Mutations in a minibinder against a DUF2914 domain-containing protein

The target is a bacterial DUF2914 domain-containing protein.

Target sequence: MSGAQDESQSGQAAGEQLFQVARLVIAGSIDNLEPVGIVDAFAASTEKVYCFLEANQIREDTTASFVWYHGETKMAAVDLPLRQGARWRTYSSKKLGGKTGDWRVEIQDAEGNVLEVVGFTVE

Starting binder sequence: RLVFRVRISNRAASRRFEERYLRRLRSARNREEFQRLYQEAVEAMQDLADEMEERGDGPVTLEFEFEEE

Backbone model:
């Protein structure tokens, strides 16, 4: 009776993630692929903000979707690539257009699962 | 060597990417230079998309991915 020698892997892959979120932050700028000025609040005069992601344990080349919301309104979505490996850093940016209130960015995997969310306010 | 694909849902924005970034990305000398140029291009295209949305010409979707040949 041969055992299920290849079943130790998650054969039931429902909910399986291709990457893990190691860092997800909002920042005022990016310098040399690292966030600078990590905050969760900006003045209404702020022109542009950055959402920085460090992914790790990336099982295969894939994408992360950065989905920007102002309140409940989807303002933008951008798919950015993640290279298979131990870690990958990437970021998305958004001009705020003078829109005050609550903002957030959802990180979604290639299947549309929301893996993590980071929020900020503009006042 | 990285092969990549870019899909931009607006023709003018797509042309801007092709004019400003495509050759530079394809000529990158190493992965670090490629990644810097790629993120520069992504940011520039997001700025353009934001400007177009402010004018009432949006939304513009941006899809970037690595592609294996």
């Amino acid at each position: 009776m041969s055992g299920a020698q290849d079943e130790s892997q998650s054969g039931q892959a429902a909910g399986e993630q291709l990457f893990q979120v190691a860092r997800l932050v909002i920042a005022g700028s990016i310098d040399n692929l690292e966030p600078v000025g990590i905050v969760d609040a900006f003045a209404a005069s702020t022109e542009k903000v950055y959402c920085f992601l460090e992914a790790n344990q990336i099982r295969e080349d894939t994408t992360a979707s950065f989905v920007w919301y102002h309140g409940e309104t989807k303002m933008a979505a951008v798919d950015l690539p993640l290279r298979q490996g131990a870690r990958w850093r990437t970021y998305s940016s958004k001009k705020l257009g003078g829109k005050t209130g609550d903002w957030r960015v959802e990180i979604q995997d290639a299947e549309g699962n929301v893996l993590e969310v980071v929020g900020f306010t503009v006042e | 060597r990285l092969v990549f694909r870019v899909r931009i849902s607006n023709r003018a924005a797509s042309r801007r990417f092709e004019e400003r970034y495509l050759r530079r990305l394809r000529s990158a000398r190493n992965r670090e230079e490629f990644q810097r140029l790629y993120q520069e291009a992504v940011e520039a295209m997001q700025d353009l998309a934001d400007e177009m949305e402010e004018r009432g010409d949006g939304p513009v979707t941006l899809e970037f991915e690595f592609e294996e040949e």

Nothing here is measured in a laboratory: every structure and every outcome is a computed prediction.

What does E63->V, in the binder's second strand, do to the starting design? It is predicted to improve binding. E63 lies against the target's D79, bringing two negative charges together. Valine keeps that contact without the charge, so relief of repulsion is a likely explanation, and its branched side chain also suits a strand. This variant becomes the parent sequence, on which further mutations are made.

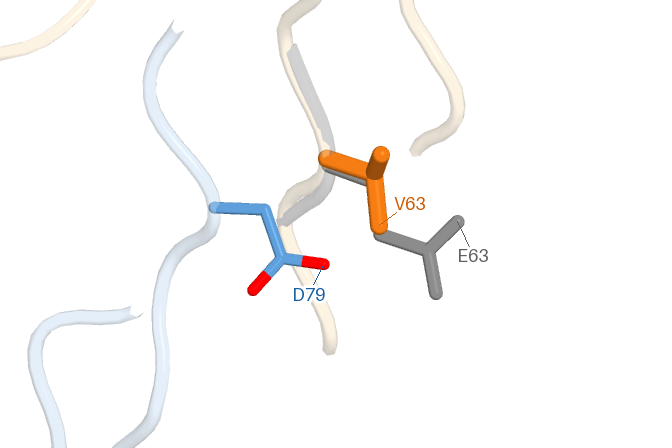
E63->V beside target D79, with the old side chain in gray, the new one in orange and the target in blue. In every panel, a dashed line is a polar contact in that particular model; a bond that most other predictions lack is treated as absent in the text.

How does the binder fare with Q46->M in its second helix and E65->V in its second strand? Predicted affinity is lower, and the parent sequence stays. Q46 hydrogen bonds to target S92 and the backbone of S93, whereas methionine rests against target V78. E65 only grazes target T63 and P81, and valine makes no lasting contact there. The lost hydrogen bonds are a plausible cause, but the effects of the two mutations cannot be separated.

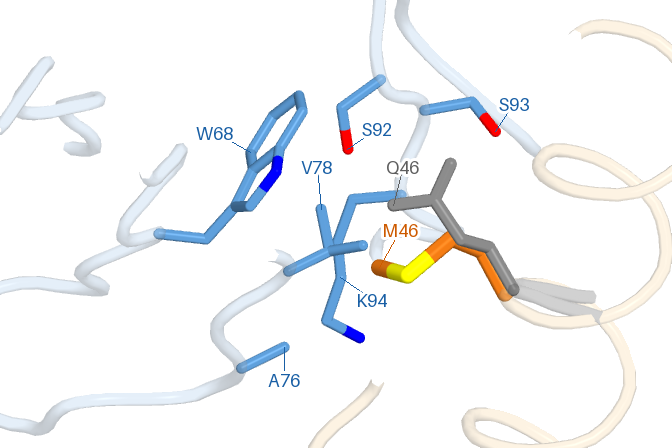
Q46->M, with target residues including V78, S92 and S93.

What follows from I8->M in the binder's first strand? The variant underperforms in silico and is dropped. Neither side chain has a stable contact with the target. Elsewhere, binder D47 stops packing against target K48, while binder Q46, E53 and L62 gain contacts with target V78, K94 and A77, respectively. These shifts offer no clear explanation for the result.

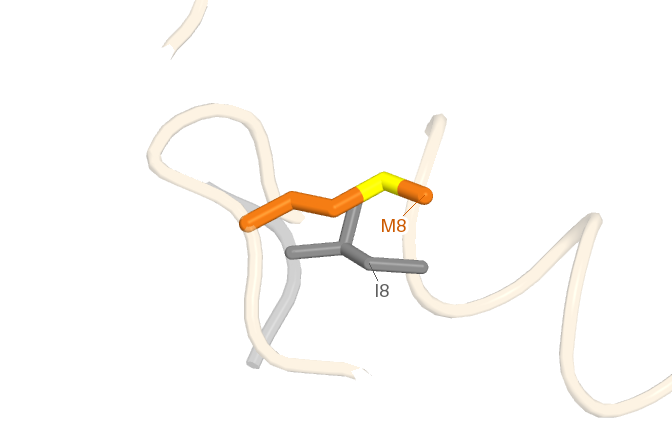
I8->M, with no target residue near enough to be drawn.

What is the effect of F66->H in the binder's second strand? It is predicted to impair binding, so phenylalanine stays. F66 nestles against target P81, L82, R83 and W88, of which histidine reaches only P81 and R83. Target D79 also loses its backbone hydrogen bonds with binder L62 and F64 and its contact with binder V63. The smaller, more polar ring probably fills the site less well and loosens the neighboring strand pairing.

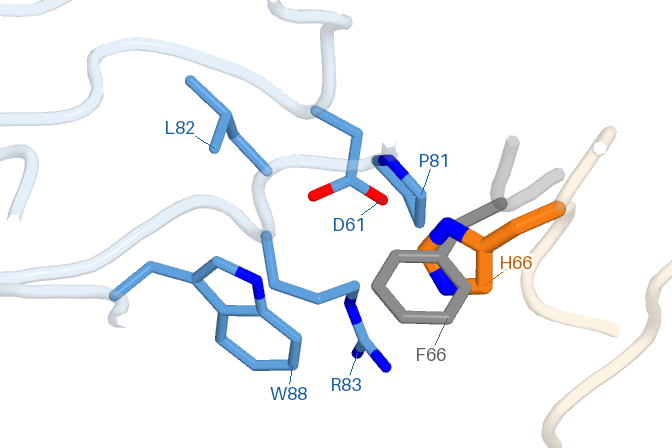
F66->H among target D61, P81, L82, R83 and W88.

How does E43->H, in the binder's second helix, compare with the parent sequence? Its predicted affinity is far lower, and it is not kept. E43 forms a salt bridge with target K48 and both touches and hydrogen bonds to target Y50. Histidine trades these for contact with target Y91. Binder Q39 also loses some contacts, and binder E51 loses its salt bridge to target K95, although binder E53 gains one to target K94. A mostly neutral ring seems a poor substitute for a carboxylate beside a lysine.

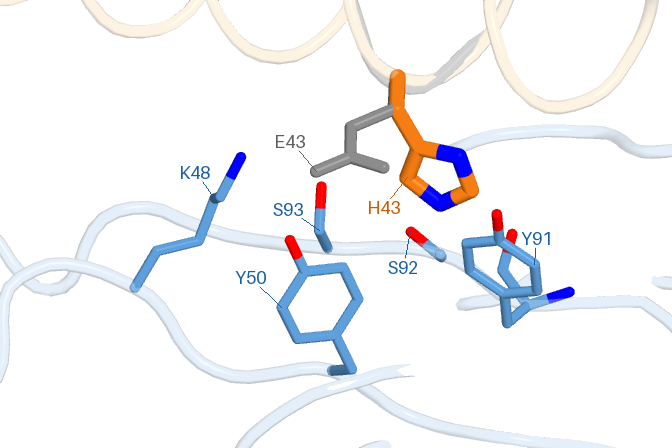
E43->H, with target residues including K48, Y50 and Y91.

What happens with E53->Q, farther along the same helix? This variant outperforms the parent sequence in silico and replaces it. E53 only brushes target M75, but glutamine hydrogen bonds to that residue's backbone and to target K94. An amide can donate a hydrogen bond as well as accept one, which may explain its advantage over a carboxylate here. Binder D47 gives up its packing against target K48. The parent sequence now carries E63->V and E53->Q.

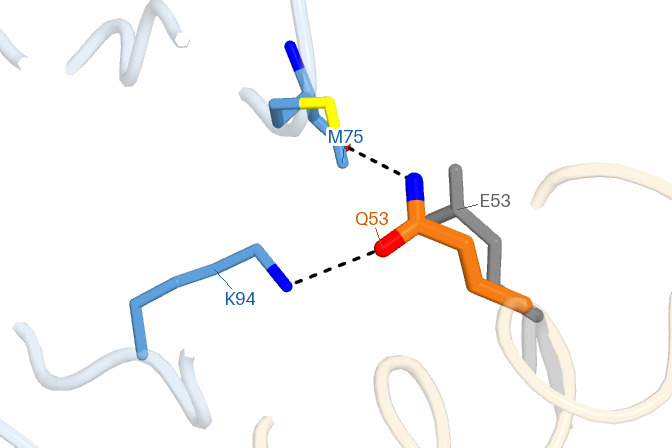
E53->Q beside target M75 and K94.

How does the design respond to V60->P, in the binder loop before the second strand? The mutation is predicted to be damaging and is left behind. Valine has no persistent target contact, and proline just skims target A77, while binder F66 loses touch with target L82. Proline restricts the backbone and might shift the strand that follows, though the contacts at position 60 explain little.

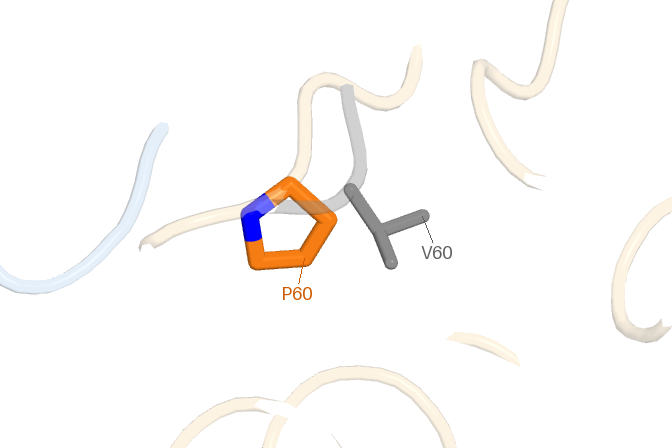
V60->P, with no target residue within drawing distance.

What does F66->L do in the binder's second strand? Predicted affinity is lower, so the parent sequence is unchanged. Of the four target residues that phenylalanine touches, leucine retains P81 and loses L82, R83 and W88. Gains elsewhere, including a backbone hydrogen bond between binder L62 and target A77, do not compensate. Together with the histidine result, this suggests that the site favors a side chain that is both broad and nonpolar.

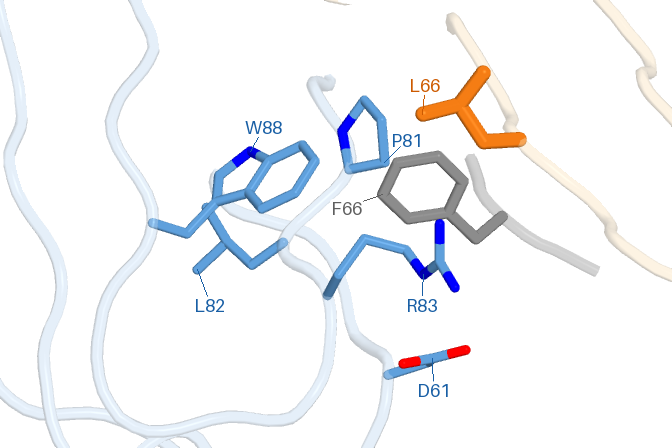
F66->L among target D61, P81, L82, R83 and W88.

What comes of pairing Q35->I in the binder's second helix with V63->A in its second strand? The pair underperforms in silico, and neither mutation is kept. Q35 lies against target L33 and W88 and hydrogen bonds to the backbone of target R89, whereas isoleucine holds no steady contact. Binder Q39 also loses its hydrogen bonds to target T90 and Y91. Alanine still touches target D79, as valine does. The visible losses cluster near position 35, but either mutation could contribute.

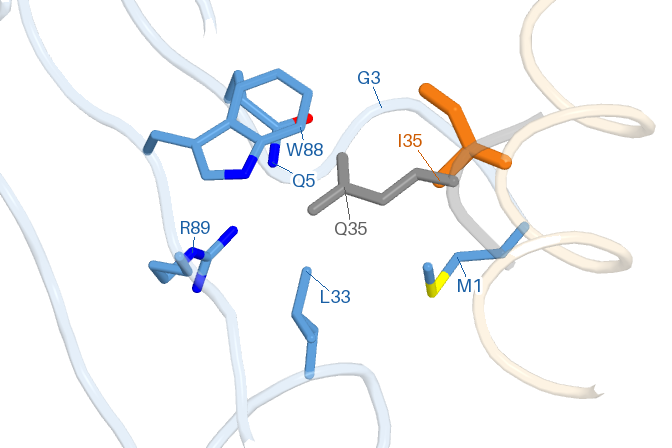
Q35->I, with target residues including L33, W88 and R89.

How does the binder do with V63->L alone? The mutation is predicted to impair binding, and valine stays. Both side chains rest on target D79. Binder Q46 gains contact with target V78 and binder L2 loses contact with target R83, which does not obviously account for the outcome. Since leucine is also uncharged, shape may matter too: valine is more compact and generally favors strands more strongly.

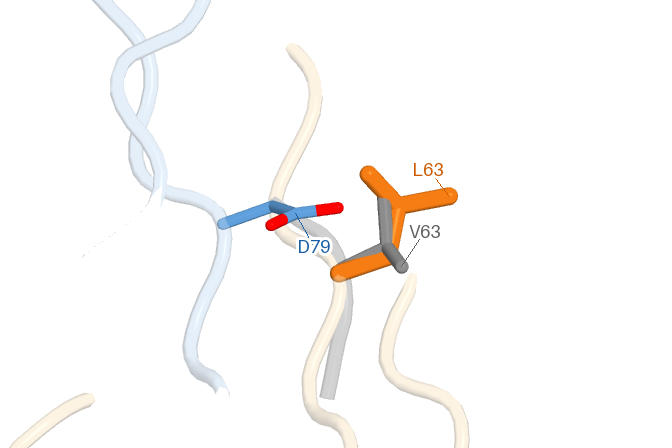
V63->L beside target D79.

What is the result of D50->F in the binder's second helix? It is predicted to be severely damaging and is discarded. D50 sits against target K94 and K95, forming a salt bridge with the first and a hydrogen bond to the backbone of the second. Phenylalanine keeps only the packing against K94. Binder Q53 also loses both its hydrogen bonds, and binder L62 its backbone bond to target D79. A bulky nonpolar ring apparently cannot replace a small acid at these lysines.

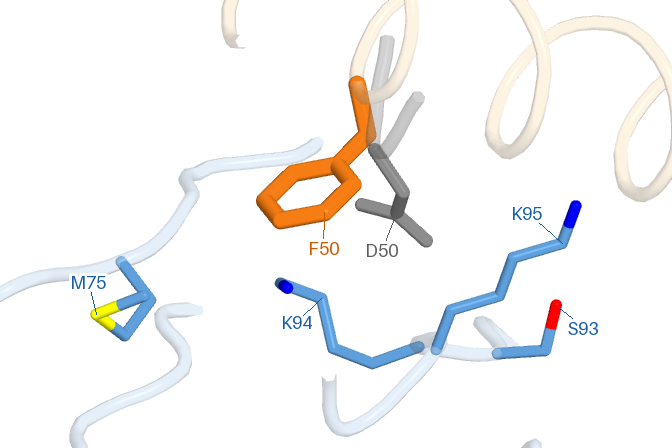
D50->F near target M75, S93, K94 and K95.

What about D47->Q, one turn earlier in that helix? This variant underperforms the parent sequence by a wide margin in silico and is set aside. D47 makes a salt bridge with target K48 and leans on target K95, while glutamine makes only glancing contact with either. The missing negative charge is the likely cause. Binder position 53 offers a contrast, since there the amide replaces an acid that hardly engages the target.

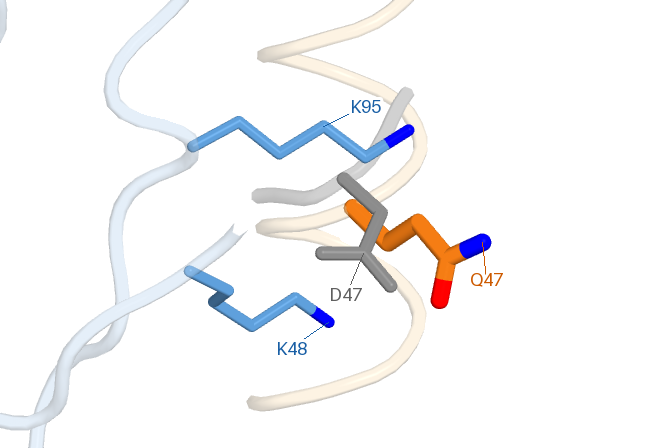
D47->Q beside target K48 and K95.

How do the binder mutations D47->S and D50->W fare together? Predicted affinity is much lower, and both aspartates stay. Serine scarcely reaches target K48. Tryptophan spreads over target A76, V78, S93 and K94, but both salt bridges and the hydrogen bond to the backbone of target K95 are gone. The share of each mutation is unknown, though the added packing seems unable to make up for the lost polar interactions.

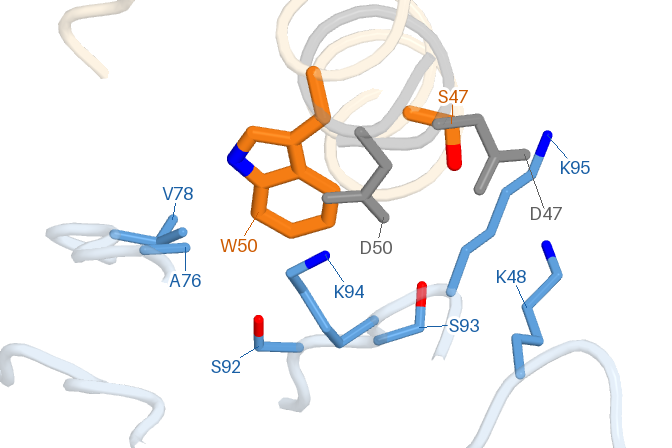
D47->S and D50->W, with target residues including K48, V78, K94 and K95.

What does D47->P do to the binder? It is predicted to impair binding greatly and is not carried forward. The variant cannot be placed on the target with confidence, so its contacts cannot be read. Proline lacks the charge that pairs aspartate with target K48, and it also tends to break helices. Either could contribute.

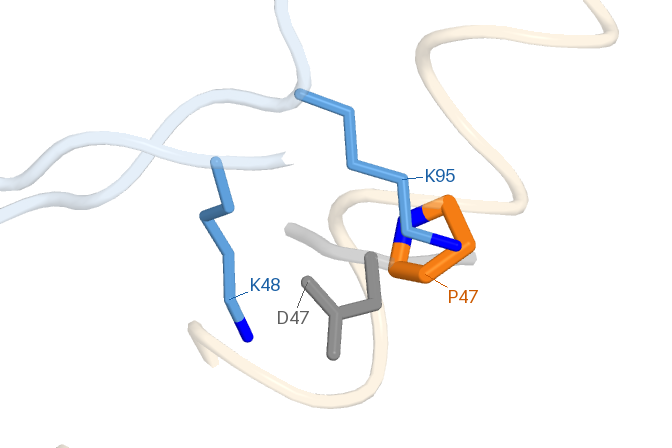
D47->P, shown with target K48 and K95.

What happens when Y38->F and E51->D are combined in the binder's second helix? The combination is predicted to be advantageous, and both mutations join the parent sequence. Phenylalanine touches target P81 as tyrosine does, and aspartate preserves glutamate's salt bridge to target K95. Binder Q35 loses its hydrogen bond to the backbone of target R89, so the contacts do not explain the gain. A less polar ring or a shorter, less flexible acid might help, but neither mutation is tested alone.

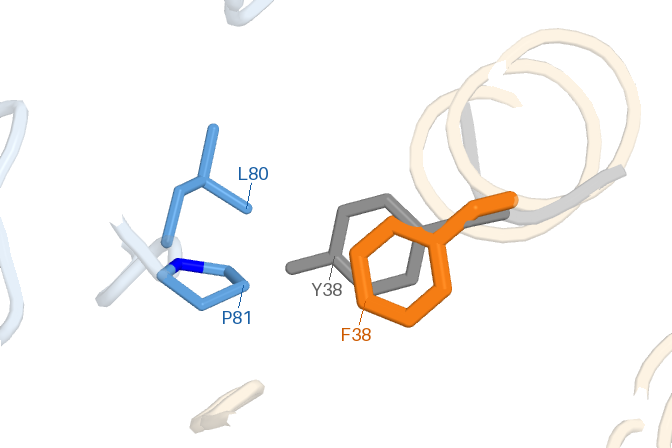
Y38->F beside target L80 and P81.

How does F66->L fare in this updated parent sequence? Predicted affinity is far lower, and the mutation is dropped. Leucine again holds target P81 while losing L82, R83 and W88, and binder L2 also parts from target R83. New backbone hydrogen bonds from binder V60 and L62 to target A77 do not offset this. The preference for phenylalanine thus appears in two backgrounds, although it is unclear why the penalty is larger here.

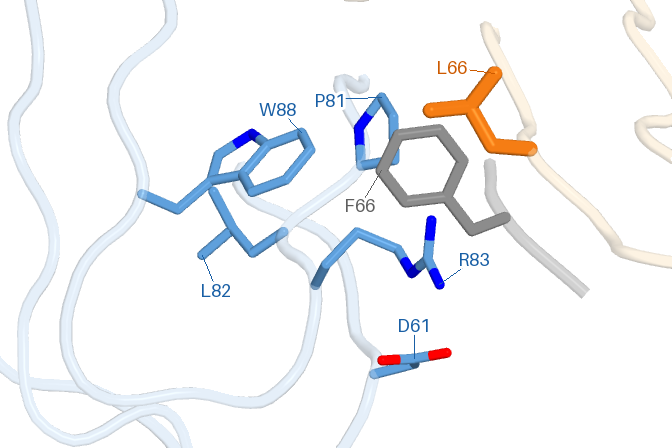
F66->L, shown with target D61, P81, L82, R83 and W88.

The best design overall carries Y38->F, E51->D, E53->Q and E63->V. It far outperforms the starting design in silico, and its interface is predicted with confidence.

Final binder sequence: RLVFRVRISNRAASRRFEERYLRRLRSARNREEFQRLFQEAVEAMQDLADDMQERGDGPVTLVFEFEEE

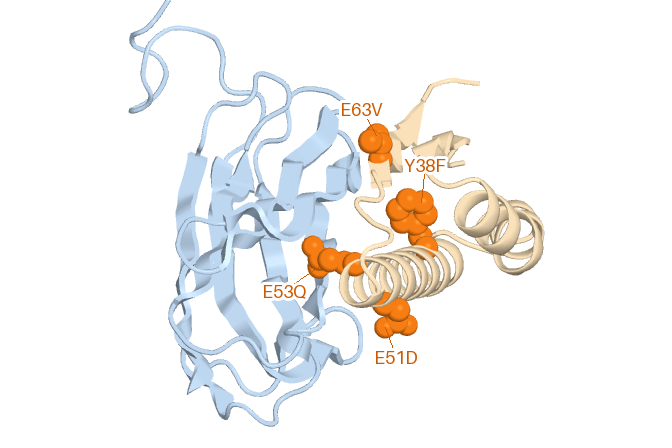
The whole final complex, with the target in pale blue, the binder in pale orange and the side chains that differ from the start as orange spheres.

Against this target, the predictions favor a helix that presents acids to target K48, K94 and K95. Binder E43, D47 and D50 appear central, since every variant replacing any of them has much lower predicted affinity. Binder D51 adds another salt bridge, while position 53 does better with a neutral amide that reaches target M75 and K94. Binder Q35 lies against target L33 and W88, and binder Q39 and Q46 hydrogen bond along the target strand from T90 to S93. Support for keeping Q35 and Q46 comes only from paired mutations, and Q39 is untested.

The predictions also favor a binder strand whose L62 and F64 pair with the backbone of target D79, with a compact, uncharged valine between them. Binder F66 supplies a broad nonpolar ring against target P81, L82, R83 and W88, and binder F38 and V42 cover target P81 and L80. The changes to avoid in the binder, by these predictions, are removing the central acids, putting glutamate or leucine at position 63, reducing F66 to leucine or histidine, introducing proline at 47 or 60, and placing methionine at 8, even though that position has no lasting contact with the target.